Client: The target is a DUF4279 domain-containing protein from Acidobacteriota.

Target sequence: MSHKYTVEFRIYGKSLDPAAVTADLGLEPCRTVNPGTRRADGRLLEGLWAFDGDPSEAFSGSLEEALRFVLDLLHPLKERILAYRTSAHLVWWCGHFQSSFDGGYTLSAAVLGQLSDFGVEFTVDNYFSESEATAE

Starting binder: MEYYDEDGEELSEDELAFVEQTLDRLAENVELFLSDPENQEYADEIVDAAVNAAFYEIHNQIGDIDASKLSSELREIASEVLEEIREEQQ

Folding the sequences together gives this model.
Amino acid sequence: MSHKYTVEFRIYGKSLDPAAVTADLGLEPCRTVNPGTRRADGRLLEGLWAFDGDPSEAFSGSLEEALRFVLDLLHPLKERILAYRTSAHLVWWCGHFQSSFDGGYTLSAAVLGQLSDFGVEFTVDNYFSESEATAE
Amino acid sequence: MEYYDEDGEELSEDELAFVEQTLDRLAENVELFLSDPENQEYADEIVDAAVNAAFYEIHNQIGDIDASKLSSELREIASEVLEEIREEQQ
Repeated sequence: MSHKYTVEFRIYGKSLDPAAVTADLGLEPCRTVNPGTRRADGRLLEGLWAFDGDPSEAFSGSLEEALRFVLDLLHPLKERILAYRTSAHLVWWCGHFQSSFDGGYTLSAAVLGQLSDFGVEFTVDNYFSESEATAE
Repeated sequence: MEYYDEDGEELSEDELAFVEQTLDRLAENVELFLSDPENQEYADEIVDAAVNAAFYEIHNQIGDIDASKLSSELREIASEVLEEIREEQQ
């Protein structure tokens, strides 16, 4: 039985220009969203720059391998990336795509140390075979 | 592709682009997760998880839209990719 994992480093901002982030960092994002005009209901489409390093495999059963992959790519640019904290929200956005209701993941002390040193919020969303209409 | 919000208004070009990107990423994830024949035992569960992730991301970013239509299209795309994978593995 094998859960699937994705790891994206995300930069969100109401005024974020994702193309400028790409040019500044020299990294190709897996996803971008231009910030939108405020809708009639008051919502604002938030800008997004997301980077996963375009992995050749899904890192089945190993959130740690997926994190190591992205961390290694971002490490040389850490100070440039963290400069965005003044105007944007930075987060490790991890997806946990469950093949069953039970089971989880393990992170080594080494990876936890690297995440702590990077100093950015870490989120794991869990997706399971249930009614998608149910909010948790 | 045409989507409307709860008030019947068309999505903006940026919002529609986000929906289209999410549909594309769903297809890519299903292909990546399930291309290895070893992973077919739990394919239905993984497809459901991927569809739920895509739906949740659209809801979080652009709010309520044609929820029934969106859910149907997400499932159709994921099922088509899975069917193609299974046919290639026969």

Consultant: Every structure and binding outcome here is a computed prediction, not a measurement.

Client: If A49M goes into the binder, is the complex more or less stable?

Consultant: Far less stable, by prediction. Ala49, in the binder's second helix, rests against the target's Phe97 and Tyr127. Methionine yields no reliable bound structure, perhaps because a long side chain holds the helix away from those rings.

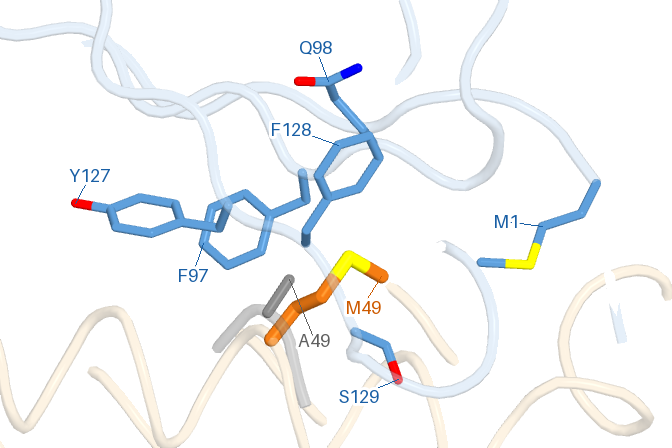
A49M near target Met1, Phe97, Gln98, Tyr127, Phe128 and Ser129, with the old side chain gray, the new one orange and target residues blue. In every panel, a dashed line is a polar contact in that particular model; only those that persist from model to model count as bonds in the text.

Client: Should I expect I46L with A49Y to leave binding intact?

Consultant: No, expect a large change for the worse. Binder Ile46 normally touches target Ser99, but this variant cannot be placed with confidence. Tyrosine's bulk is a plausible cause, though the mutations are not separated.

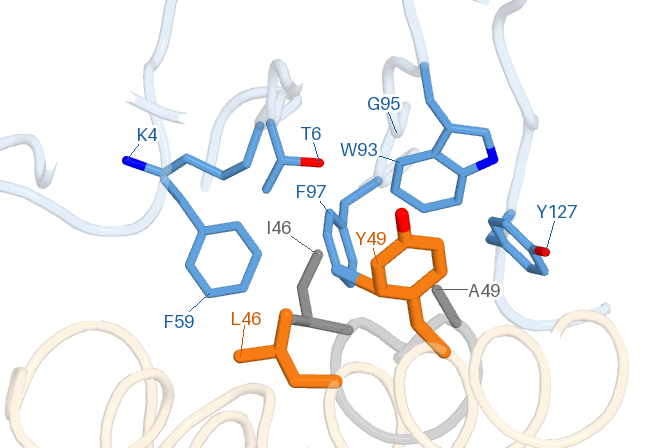
I46L and A49Y, with target residues including Lys4, Trp93, Phe97 and Tyr127.

Client: Does R25L enhance affinity?

Consultant: Yes, predicted affinity rises. In the first helix, Arg25 forms salt bridges with target Glu8 and Asp52 and touches Cys30. Leucine gives these up to lie against target Arg31, probably suiting its hydrocarbon stem. Exposed salt bridges often gain little over contact with water, which may explain the favorable trade. This becomes the reference.

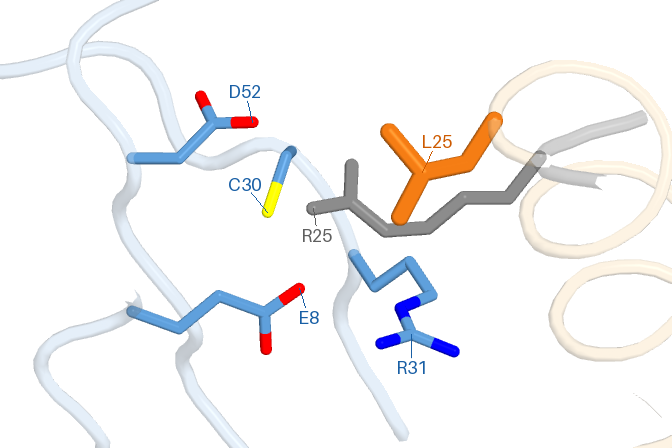
R25L with target Glu8, Cys30, Arg31 and Asp52.

Client: Does A49L improve, impair or maintain binding?

Consultant: It likely impairs it severely. In the reference, Ala49 nestles against target Phe97, Tyr127 and Phe128. Leucine gives no dependable bound arrangement, suggesting that size matters more here than hydrophobicity.

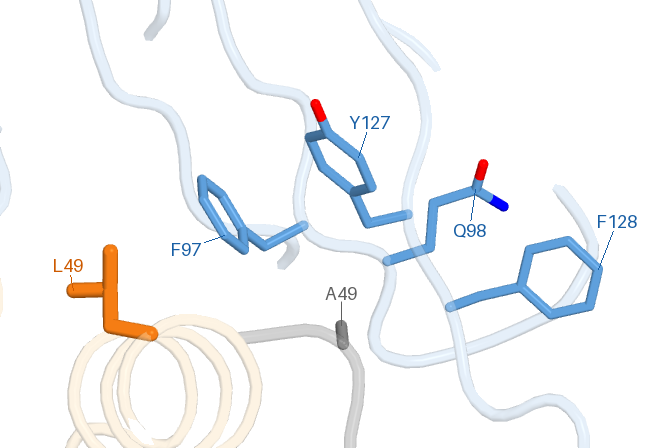
A49L laid onto the earlier design's pose, with target Phe97, Gln98, Tyr127 and Phe128.

Client: Would N39D with Q61M make the complex more or less stable?

Consultant: More stable, as modelled. Binder Asn39's hydrogen bond to target Lys4 becomes a salt bridge with aspartate. At binder position 61, methionine drops glutamine's hydrogen bond to the target's Glu46 backbone, keeps touching Val33, and adds Leu45 and Leu48, a nonpolar patch suited to it. Either could account for the gain, and both join Leu25 in the reference.

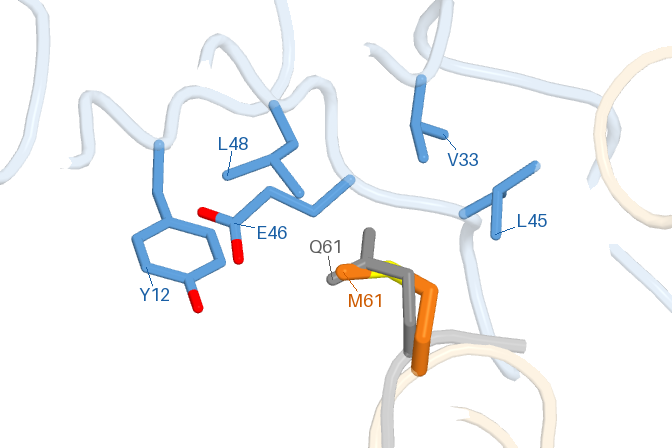
Q61M with target Tyr12, Val33, Leu45, Glu46 and Leu48.

Client: Should I expect L25R with Y42N to change binding?

Consultant: Yes, for the worse in the prediction. Arg25 regains its salt bridges to target Glu8 and Asp52 but loses leucine's contact with Arg31. Binder Asn42 keeps tyrosine's contact with target Ser99 and adds Met1. The loss fits the earlier preference for leucine, though Y42N may contribute.

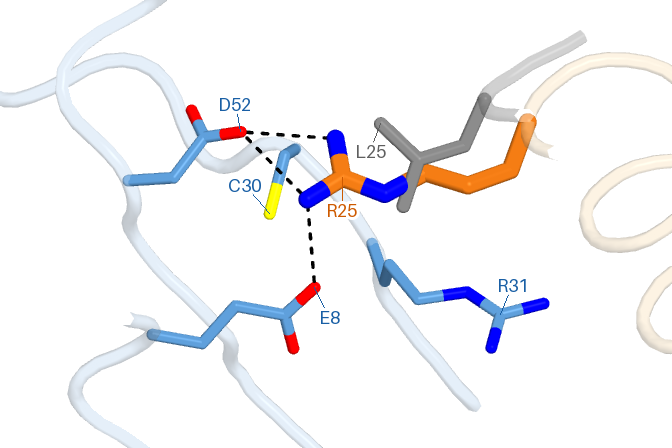
L25R with target Glu8, Cys30, Arg31 and Asp52.

Client: Does K69Q enhance affinity over the reference?

Consultant: No, computed affinity is comparable. Position 69 lies in the binder's third helix, where neither lysine nor glutamine makes lasting contact with the target. The reference stands.

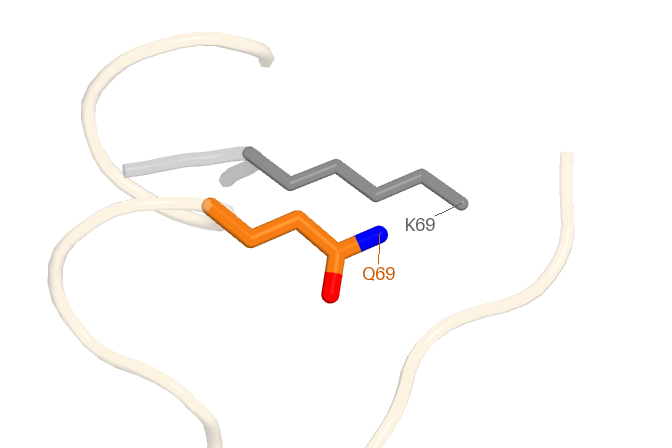
K69Q, with no target residue close enough to be drawn.

Client: What is your estimate for A53V?

Consultant: It likely impairs binding greatly. Binder Ala53 sits a helical turn from Ala49, against the same target rings, Phe97 and Tyr127. Valine leaves the complex without a trustworthy structure. Its branching may crowd the rings, and it also suits helices less well.

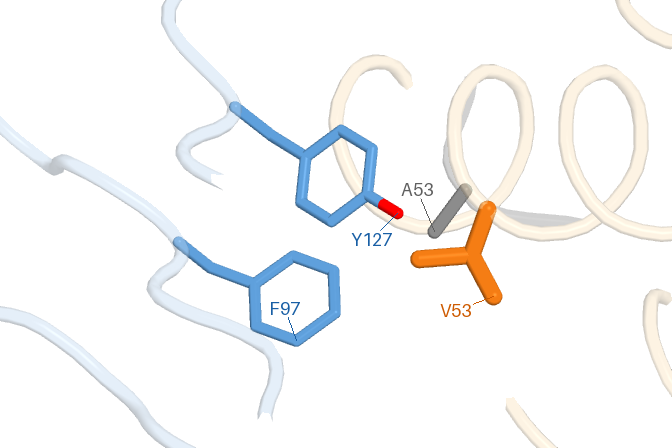
A53V with target Phe97 and Tyr127.

Client: With N29F and A49M together, is the complex more or less stable?

Consultant: Much less stable, by prediction. Binder Asn29 only grazes target Thr6, while phenylalanine settles against it. Met49 adds target Met1 and Gln98 to alanine's partners. However, binder Phe33 loses target Thr6 and its backbone hydrogen bond to Lys4, so the added bulk seems to displace existing contacts.

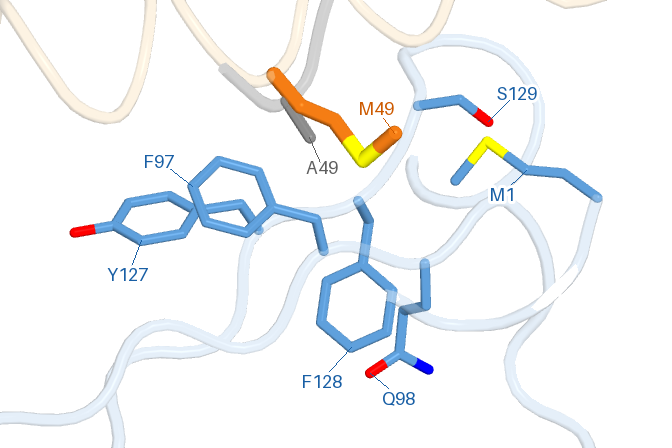
A49M with target Met1, Phe97, Gln98, Tyr127, Phe128 and Ser129.

Client: Would A50W with N52D leave binding intact?

Consultant: No, expect a change for the worse. Trp50 keeps alanine's contact with target Phe97 and reaches Lys4, but binder Phe33 loses Phe97. Binder Asp52 lacks asparagine's hydrogen bond to the target's Phe128 backbone, and binder Asp48 loses its bond to Ser129. Crowding, the new charge or both could be responsible.

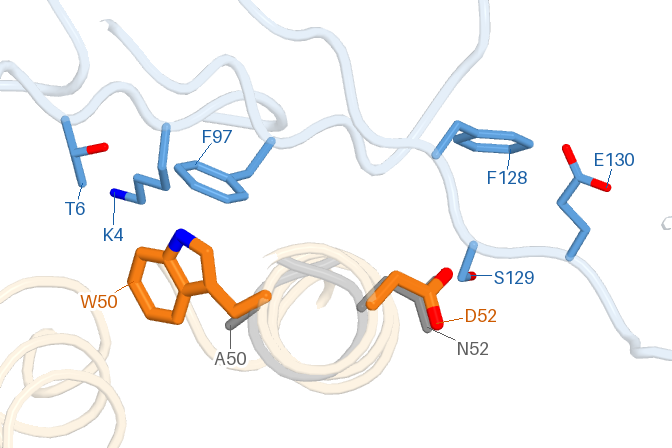
A50W and N52D with target Lys4, Thr6, Phe97, Phe128, Ser129 and Glu130.

Client: Does the N29F and L32I variant show enhanced affinity?

Consultant: No, predicted affinity is greatly diminished. Phe29 reaches from target Thr6 to Lys4 and Phe97, while binder Phe33 loses Thr6 and Phe97, as though the two rings compete. Binder Leu32 lies along target Pro55, Ser56 and Glu57, whereas isoleucine shifts to Glu57 and Ala58. Neither mutation can be blamed alone.

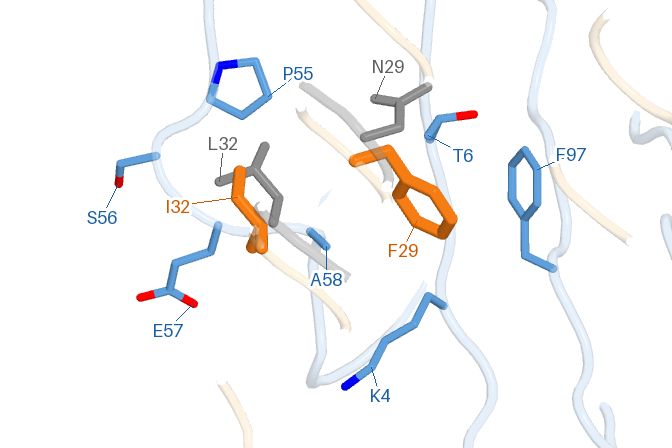
N29F and L32I with target Lys4, Thr6, Pro55, Ser56, Glu57, Ala58 and Phe97.

Client: Does N52S improve, impair or maintain binding?

Consultant: It likely maintains it, and the reference stays. Serine only brushes target Tyr127 and Ser129, and the hydrogen bonds from binder positions 52 and 48 to target Phe128 and Ser129 disappear. They seem dispensable, so the earlier loss with A50W and N52D more likely reflects tryptophan's bulk or aspartate's charge.

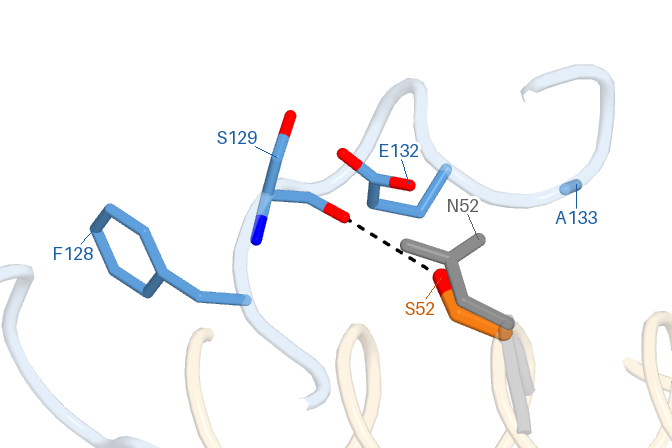
N52S with target Phe128, Ser129, Glu132 and Ala133.

Client: How would L25R with L32I affect the stability of the complex?

Consultant: It is modelled as less stable. Arg25 again trades target Arg31 for salt bridges with Glu8 and Asp52, and Ile32 retains only a faint touch on Pro55 from leucine's loop contacts. As in the previous reversal, binder Met61 loses target Val33, hinting that arginine shifts the wider fit, though isoleucine may add to the cost.

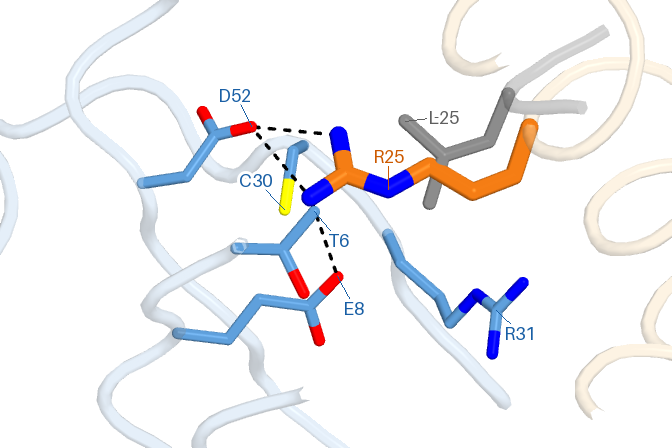
L25R with target Thr6, Glu8, Cys30, Arg31 and Asp52.

Client: Should I expect A49M alone to change binding on the present reference?

Consultant: Yes, the prediction is for the worse. Methionine keeps alanine's aromatic partners and adds target Gln98, Ser99 and Ser129. Yet binder Glu45, Ile46 and Ala50 lose target Ser99, Lys4 and Phe97 respectively. One long side chain appears to reach further at the expense of the helix around it.

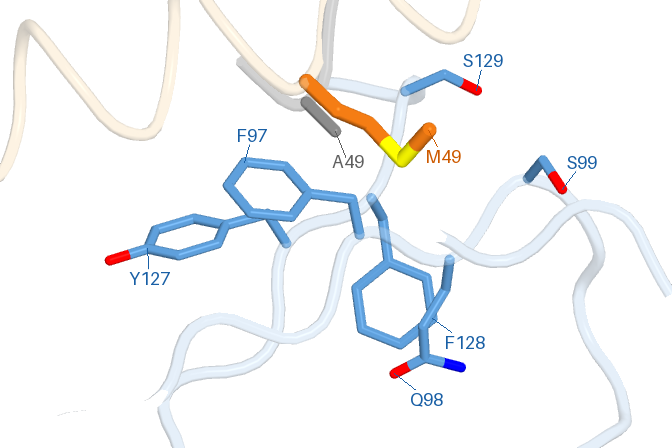
A49M with target Phe97, Gln98, Ser99, Tyr127, Phe128 and Ser129.

Client: Does E57D enhance affinity?

Consultant: No, predicted affinity is comparable, so glutamate stays. Binder Glu57 forms salt bridges with target Arg10 and Arg31 and a hydrogen bond to Trp93. The shorter aspartate loses that bond but keeps the bridges, suggesting that charge matters more than reach.

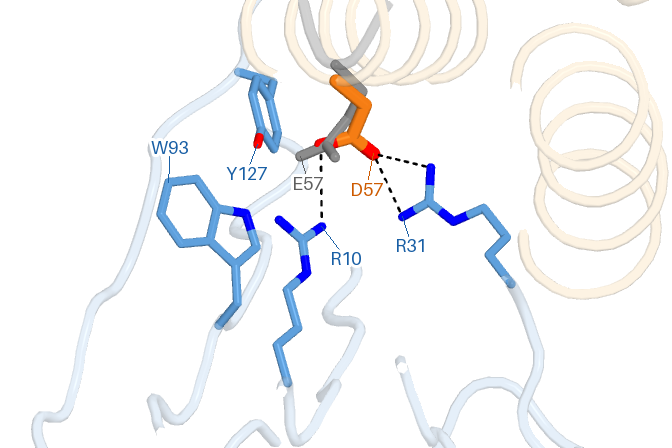
E57D with target Arg10, Arg31, Trp93 and Tyr127.

Client: What do you estimate for A49F with A50Y?

Consultant: Binding is likely impaired, and badly. Both rings keep the alanines' contact with target Phe97. Phe49 spreads onto neighbors such as Gln98 and Ser99 but loses Tyr127, and Tyr50 adds Thr6. Binder Tyr42 and Glu45 leave target Ser99, and Phe33 loses its bond to Lys4. The pair probably wedges the surfaces apart.

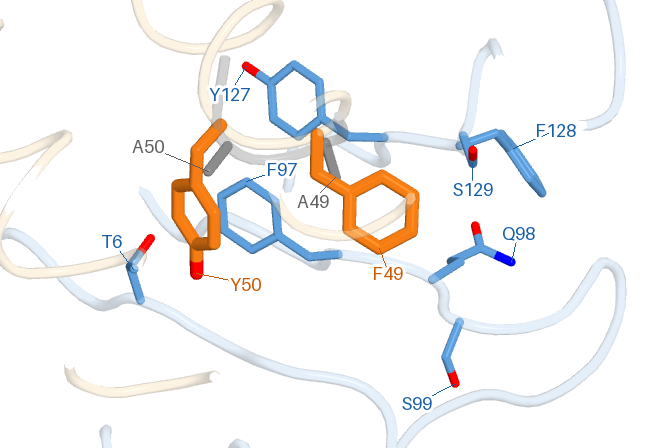
A49F and A50Y with target Thr6, Phe97, Gln98, Ser99, Tyr127, Phe128 and Ser129.

Client: With I62P, is the complex more or less stable?

Consultant: Less stable, as computed. Ile62, late in the binder's second helix, touches target Leu45 and hydrogen-bonds through its backbone to Arg39. Proline loses both interactions and only skims Arg39, plausibly because its rigid ring distorts the helix end.

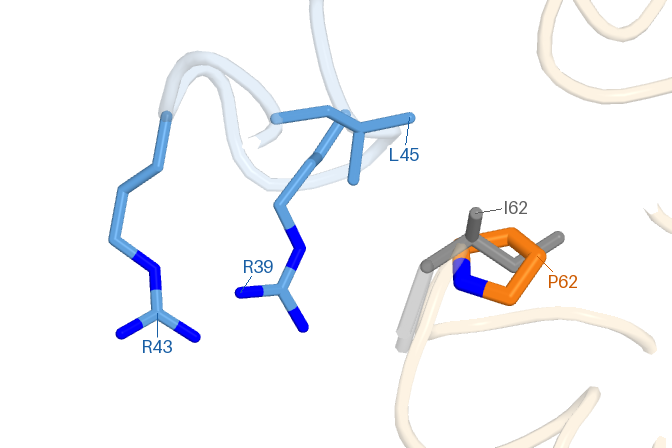
I62P with target Arg39, Arg43 and Leu45.

Client: Which design is best overall?

Consultant: The reference carrying R25L, N39D and Q61M. It is predicted to bind far better than the starting design, with a confidently modelled interface.

Final binder: MEYYDEDGEELSEDELAFVEQTLDLLAENVELFLSDPEDQEYADEIVDAAVNAAFYEIHNMIGDIDASKLSSELREIASEVLEEIREEQQ

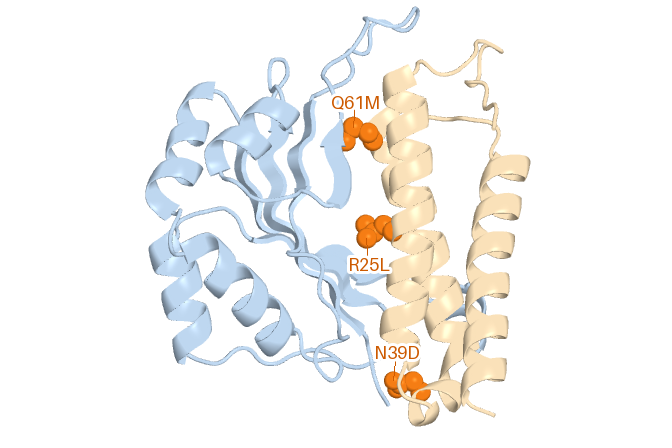
The whole final complex, with the target pale blue, the binder pale orange and side chains that differ from the start as orange spheres.

Client: What does this target want from a binder?

Consultant: The predictions favor a closely seated helix with alanine at binder positions 49 and 53, facing target Phe97 and Tyr127. Alanine also looks preferable at 50, although larger residues appear there only alongside other mutations.

Around that center, they favor leucine at binder position 25 against target Arg31, and the combination of Asp39 beside target Lys4 with Met61 on target Val33, Leu45 and Leu48. Either acidic residue serves at binder position 57, facing target Arg10 and Arg31. Binder Leu32, Phe33 and Ile62 appear worth preserving, while position 52 tolerates serine and position 69 glutamine.

Avoid enlarging the central alanines or placing proline at 62, and be wary of phenylalanine at 29, which may displace binder Phe33. In these models, extra contacts from one side chain count for little when its neighbors lose theirs.